Our target is the cell division protein BolA from a Porticoccaceae bacterium. The site in question spans a helical stretch, a short loop and the edge of a beta sheet, and the binder is a nanobody. All structures and binding effects here were computed, so please don't take them for experimental findings.

Here is the target sequence: MNQNEINDLLNSNFKNSVIKVTLKDSYCNIFIASDQFKGLSKLKCQQLVYSYISEQIASGSIHAVDLKLMTLQEYRNEDSPK

And here is the starting nanobody: QVQLQESGGGLVQAGGSLRLSCAASGRWDSIYAIGWFRQAPGTEREFVAAIVIGNGKQYYADSVKGRFTISIDKAKNTVYLQMNSLKPEDTAVYYCAAVIVRGSSLRPGYWGQGTQVTVSS

Structure prediction before any mutation:
Amino acid sequence: MNQNEINDLLNSNFKNSVIKVTLKDSYCNIFIASDQFKGLSKLKCQQLVYSYISEQIASGSIHAVDLKLMTLQEYRNEDSPK
Amino acid sequence: QVQLQESGGGLVQAGGSLRLSCAASGRWDSIYAIGWFRQAPGTEREFVAAIVIGNGKQYYADSVKGRFTISIDKAKNTVYLQMNSLKPEDTAVYYCAAVIVRGSSLRPGYWGQGTQVTVSS
Repeated sequence: MNQNEINDLLNSNFKNSVIKVTLKDSYCNIFIASDQFKGLSKLKCQQLVYSYISEQIASGSIHAVDLKLMTLQEYRNEDSPK
Repeated sequence: QVQLQESGGGLVQAGGSLRLSCAASGRWDSIYAIGWFRQAPGTEREFVAAIVIGNGKQYYADSVKGRFTISIDKAKNTVYLQMNSLKPEDTAVYYCAAVIVRGSSLRPGYWGQGTQVTVSS
């Protein structure tokens, strides 16, 4: 599975969201800012994202995943980005 | 910190069945998924089947769908691969491997030493 396919999968599941995906040598970095994270713990946000790419992770198409997840409110707050 | 041990391989005639076991020891709670992979001589290691520990979701390579079933016994920290309708092309060393949770990351974890499966015609 390539970077574009991961990007399309995440965009189809995270509407009205900012999504940035980098895949290099099967290491995947994912940034998502989305209102779907409102009210969720950090663990729940991670689990939600993993649920959409779990086949690629489990099959070894993606060897490692790093996530940076936030709400759209947090993303717009440029005074104190995390 | 997680160790995996495969067992259950052997010699079987085409059309036969085998059940592989992947016993995990150590930090079971750090495992996101366990998968089975296989490698025949002169080929690359290929994915066979996997199970996500937390929700039981199962994935299969197209070449084994309908013939192989992955399952888990959480009480024994063991994942099984039931292999039915075996074909000579299923001959390989079978490995189990874990994907590990590290904070906000998933990382490749640990591999077993492998178990040989040989399917004769």

Numbering runs sequentially along each chain, with no antibody scheme. In the starting model, the nanobody's CDR3 made backbone hydrogen bonds to the target's strand at Val65 and Leu67, while CDR1, CDR2 and two framework phenylalanines rested on the helical stretch.

The first trial made Y59S+S104N, and predicted binding fell sharply. The binder's Tyr59, in CDR2, had hydrogen-bonded to target Ser54 and lain against Ser54, Glu55 and Ala58. Its Ser104, in CDR3, had bonded through its backbone to target Tyr50 and Leu67. No reliable pose emerged for the variant, so I can only suspect that serine was too small to replace the ring.

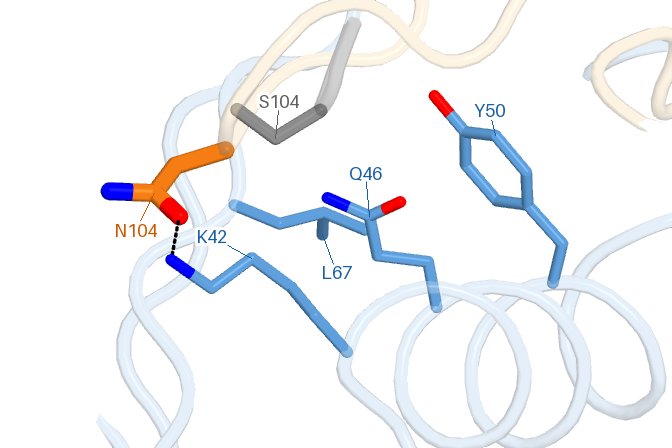
S104N near target Lys42, Gln46, Tyr50 and Leu67, with the old side chain gray, the new one orange and target residues blue. Here and below, any dashes link polar atoms that lie close in one sampled model; some don't hold up in repeat predictions, and the text doesn't count them.

R107N, according to the model, impaired binding. Arg107 in CDR3 had leaned on target Ala64 and formed a salt bridge with Asp66, whereas the shorter, neutral asparagine only grazed His63 and Ala64. A new hydrogen bond from the binder's Tyr32 to the target's Tyr50 backbone apparently could not repay the lost charge pair.

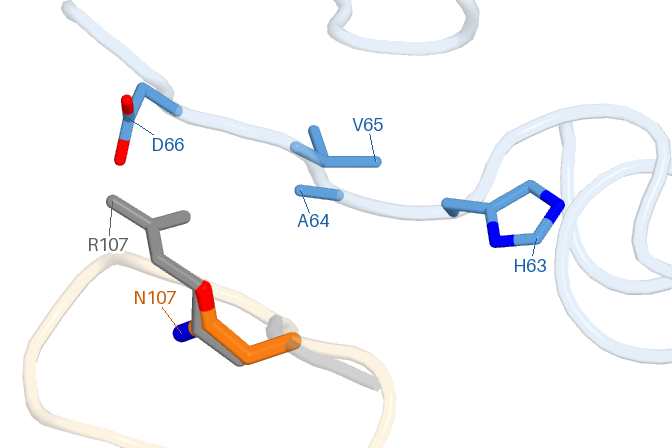
R107N with target His63, Ala64, Val65 and Asp66.

For P108L, the prediction was stronger binding. Proline at this CDR3 position had sat against target His63, but it has no backbone NH to donate. Leucine kept the contact and added a backbone-to-backbone hydrogen bond with His63, plausibly extending the pairing along the strand. The binder's Arg107 also gained a bond to the target's Val65 backbone, while its Phe37 and Ser104 settled against target Gly60 and Leu67, respectively. This became the current lead.

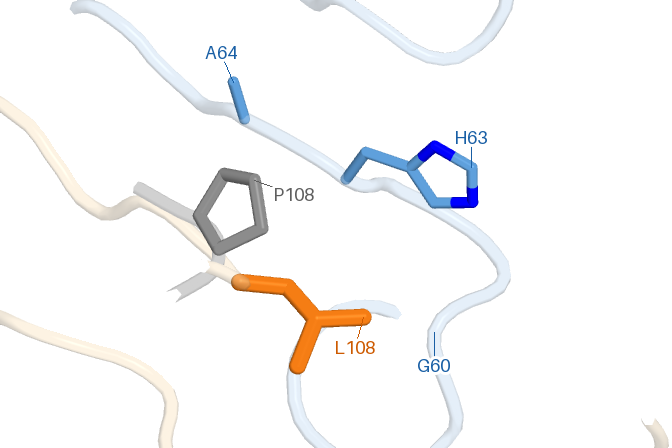
P108L with target Gly60, His63 and Ala64.

Next came mutant V52I+S104N, with computed binding roughly preserved. In CDR2, valine had only brushed target Ser54, and isoleucine merely brushed Ala58 as well. Asn104 kept the backbone bond to target Leu67 but traded serine's Tyr50 bond and Leu67 packing for a hydrogen bond to Gln46. The binder's Gly103 also bonded to Gln46, while Arg107 lost its Val65 bond. Gains and losses seemed to cancel, and neither swap was kept.

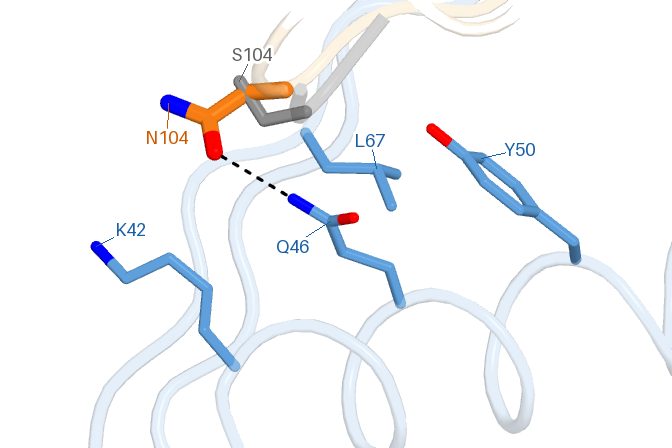
S104N with target Lys42, Gln46, Tyr50 and Leu67.

Think of R107L as a predicted downgrade from the current lead. Leucine still covered target Ala64, but could make neither arginine's salt bridge to Asp66 nor its hydrogen bond to Val65, and the binder's Ser104 slipped off Leu67. With both a polar and a greasy replacement falling short, I infer that the positive charge mattered.

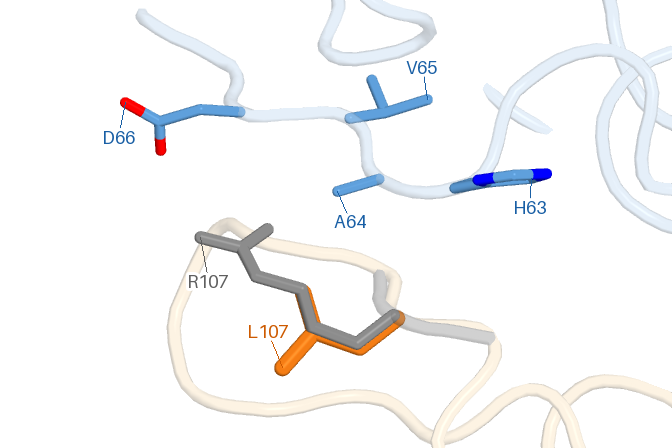
R107L with target His63, Ala64, Val65 and Asp66.

The L106P+L108Y variant was modelled as a far weaker binder than the current lead, and it had no dependable pose. Leu106 in CDR3 had nestled against target Tyr50 and Ile57 and paired its backbone with Val65, while Leu108 had paired with His63. Proline may have disrupted that pairing, though the bulky tyrosine could share the blame.

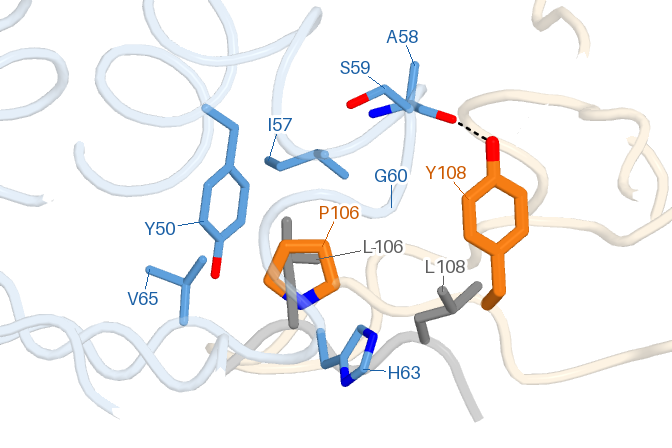
L106P+L108Y with target Tyr50, Ile57, the Ala58 to Gly60 stretch, His63 and Val65.

When V99A+S104N went into the binder, predicted binding went up. Val99 in CDR3 had pressed on target Ile57, which alanine hardly reached, but the binder's Val101 now packed against target Tyr50. As before, Asn104 and Gly103 bonded to target Gln46, and Arg107 lost its Val65 bond. Since S104N had brought no net gain alongside V52I, perhaps the smaller alanine let the loop settle better, but it was never tested alone. Both swaps entered the current lead.

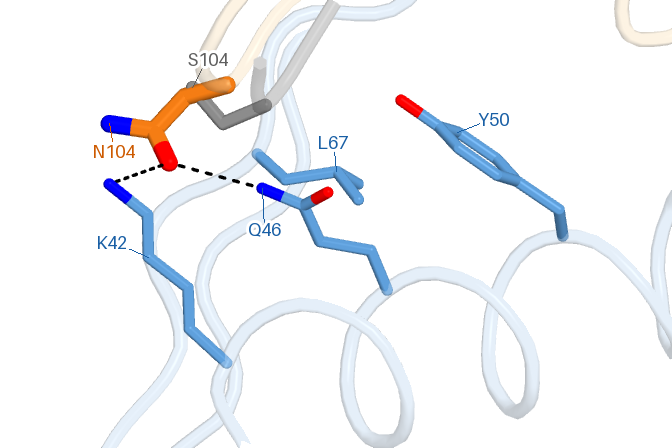
S104N with target Lys42, Gln46, Tyr50 and Leu67.

L106G+L108F was expected to impair binding severely. The binder's Leu106 had been touching target Tyr50, Ile57 and Val65, and Leu108 had held His63. Glycine offers no side chain for that hydrophobic patch, and phenylalanine needs more room than leucine. The model could not place the variant with confidence, so either explanation remains a guess.

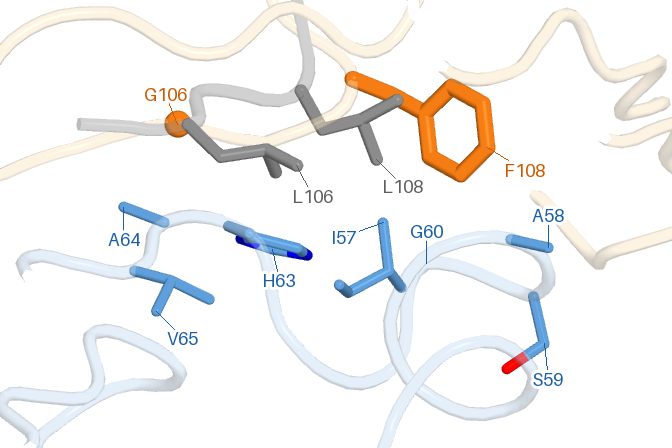
L106G+L108F laid onto the earlier design's pose, with target Ile57 to Gly60 and His63 to Val65.

The model's guess for Y59I+V101L was much weaker binding. Isoleucine at binder position 59 touched only target Glu55, giving up tyrosine's hydrogen bond to Ser54 and its spread over Ser54 and Ala58. The binder's Lys57 picked up a bond to Ser54 instead. Leu101 met target Tyr50 just as valine had, so the missing ring looks the likelier cause.

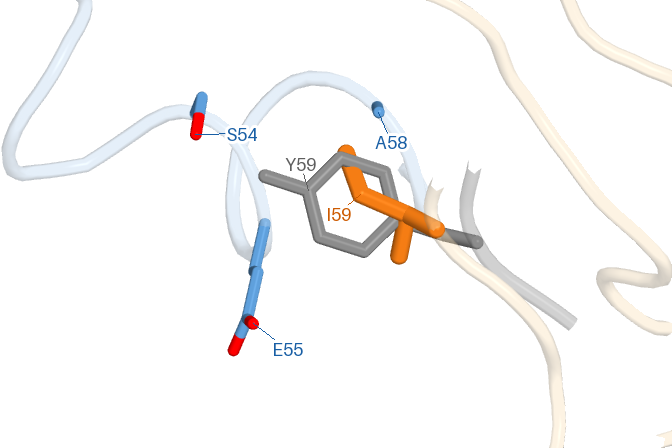
Y59I with target Ser54, Glu55 and Ala58.

For mutant Y59H+N104P, predicted binding was diminished. Histidine, also a ring that can hydrogen-bond, reproduced tyrosine's contacts with target Ser54, Glu55 and Ala58. Pro104 kept the backbone bond to target Leu67 and packed against it, but both this position and Gly103 let go of Gln46. Gains elsewhere, including binder Gly103 bonding to target Tyr50 and Arg107 to Val65, did not compensate. Losing Gln46 may have been the cost, though histidine could have contributed.

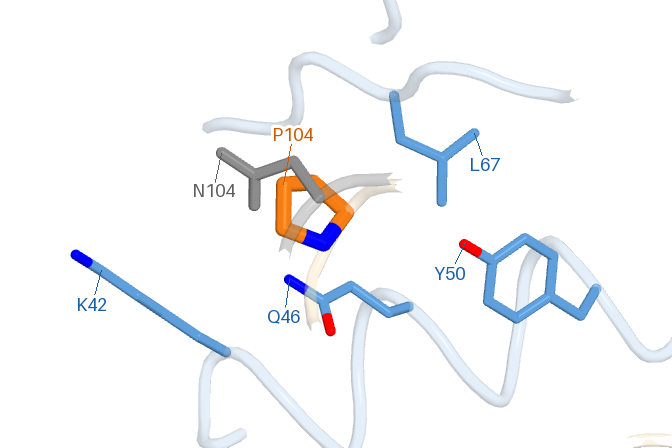
N104P with target Lys42, Gln46, Tyr50 and Leu67.

You can think of A33S+G109D as a computed upgrade. Neither Ala33 in CDR1 nor Gly109 in CDR3 had made lasting contact with the target. Afterwards, Ser33 just skimmed target Ile57 and Ala58, and Asp109 still had no steady partner there. The binder's Arg107 regained its Val65 bond, but the contacts do little to explain the result. Both swaps were carried into the current lead.

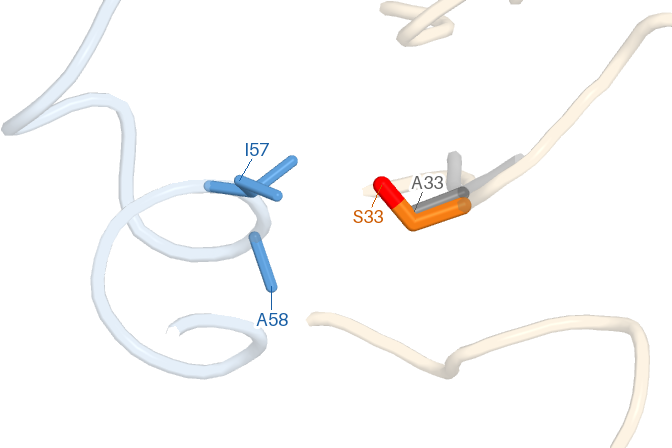
A33S with target Ile57 and Ala58.

The Y32K variant was predicted to bind far more weakly than the current lead. Tyr32 in CDR1 had hydrogen-bonded to the target's Tyr50 backbone and covered Tyr50, Ser54 and Ile57. Lysine scarcely touched Tyr50, and the bonds from binder Tyr59 to target Ser54 and from Arg107 to Val65 went too. This single swap suggests that a flexible, charged chain is a poor substitute for a broad ring on this helix.

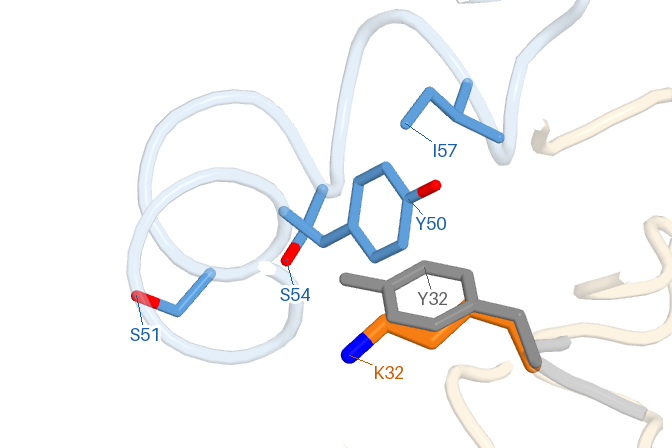
Y32K with target Tyr50, Ser51, Ser54 and Ile57.

With Y32P+S105F in the binder, modelled binding dropped steeply. Pro32 retained none of tyrosine's contacts. In CDR3, Ser105 had hydrogen-bonded to target Asp66; phenylalanine instead lay across Ala64, Val65 and Asp66, and the binder's Arg107 lost both its salt bridge and its Val65 bond. Despite some extra packing, two anchors seem to have gone at once.

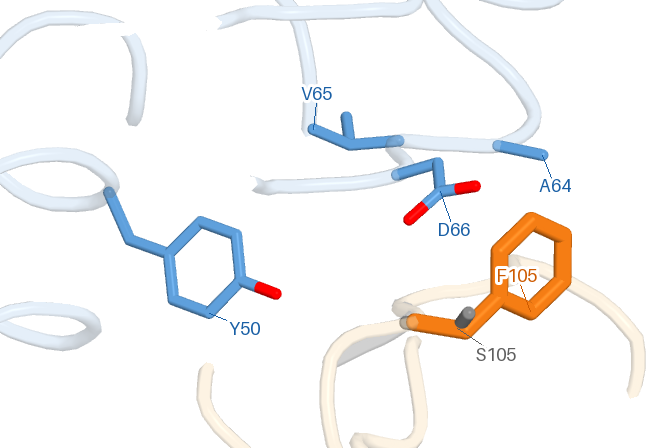
S105F with target Tyr50, Ala64, Val65 and Asp66.

A50L+L106N, by prediction, badly impaired binding, and left no trustworthy pose. The binder's Ala50 in CDR2 had sat against target Ala58, where leucine might be crowded. Polar asparagine, meanwhile, would seem ill suited to Leu106's place against target Tyr50 and Ile57. I can't separate those effects.

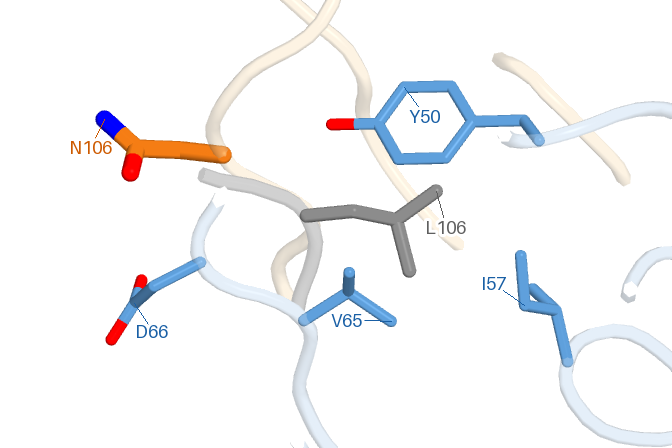
L106N laid onto the earlier design's pose, with target Tyr50, Ile57, Val65 and Asp66.

The forecast for N104G+L108M was weaker binding. By now the binder's Asn104 was hydrogen-bonding to both Lys42 and Gln46 of the target, and glycine kept only the backbone bond to Leu67. Met108 preserved leucine's hold on target His63 and also reached Gly60, while Leu106 added contact with Val65. That points tentatively to the loss of asparagine's amide.

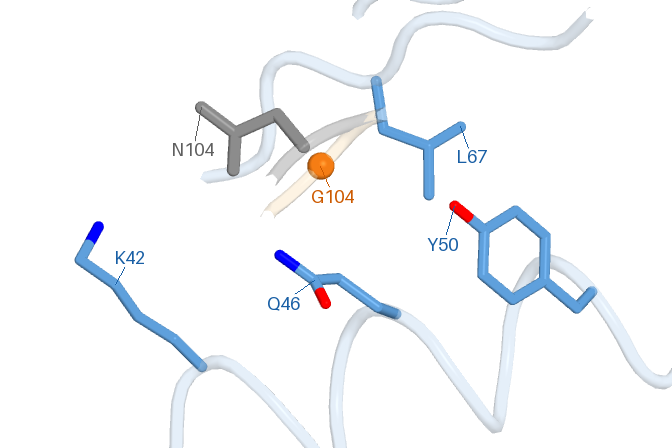
N104G with target Lys42, Gln46, Tyr50 and Leu67.

In mutant L106H+L108V, computed binding was greatly diminished. The two leucines had paired with target Val65 and His63, and the variant found no convincing pose. Histidine is more polar than leucine, and valine shorter. Every replacement of Leu106 fared this way, which implicates that position, although each came with a second swap.

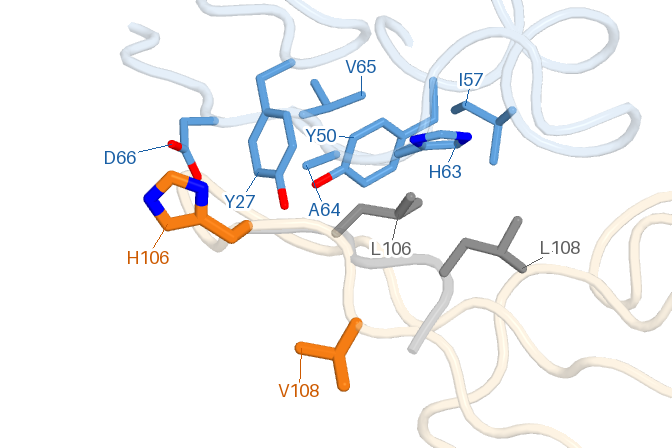
L106H+L108V laid onto the earlier design's pose, with target Tyr27, Tyr50, Ile57 and His63 to Asp66.

The best design overall, then, carried A33S+V99A+S104N+P108L+G109D. It was predicted to bind far better than the start, with a confidently modelled interface.

Here is its sequence: QVQLQESGGGLVQAGGSLRLSCAASGRWDSIYSIGWFRQAPGTEREFVAAIVIGNGKQYYADSVKGRFTISIDKAKNTVYLQMNSLKPEDTAVYYCAAAIVRGNSLRLDYWGQGTQVTVSS

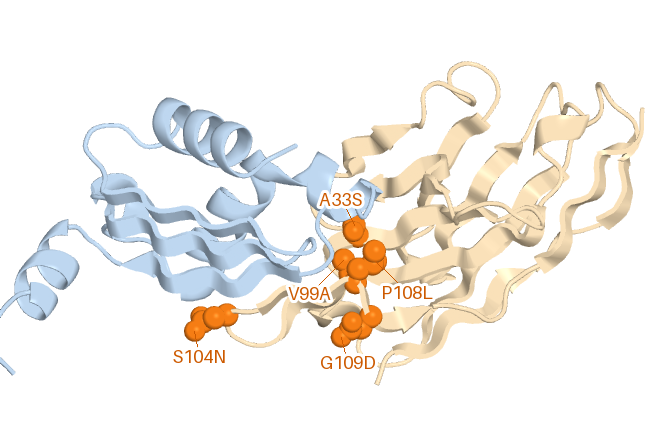
The whole final complex, with the target pale blue, the binder pale orange and side chains that differ from the start as orange spheres.

So what does this BolA want? The predictions favor a CDR3 whose backbone pairs with target Leu67, Val65 and His63 through binder positions 104, 106 and 108. Along it, they favor asparagine at 104 for target Lys42 and Gln46, serine at 105 and arginine at 107 for Asp66, leucine at 106 against Tyr50 and Ile57, and leucine over proline at 108. On the helical stretch, they favor tyrosines at binder positions 32 and 59, each combining a broad ring with a hydrogen bond, supported by Ala50, Val101 and the framework's Phe37 and Phe47. The clearest things to avoid are a neutral residue at 107 and lysine at 32. On the evidence of paired swaps, the predictions also discourage replacing Leu106, removing the ring at 59 or stripping the amide from 104.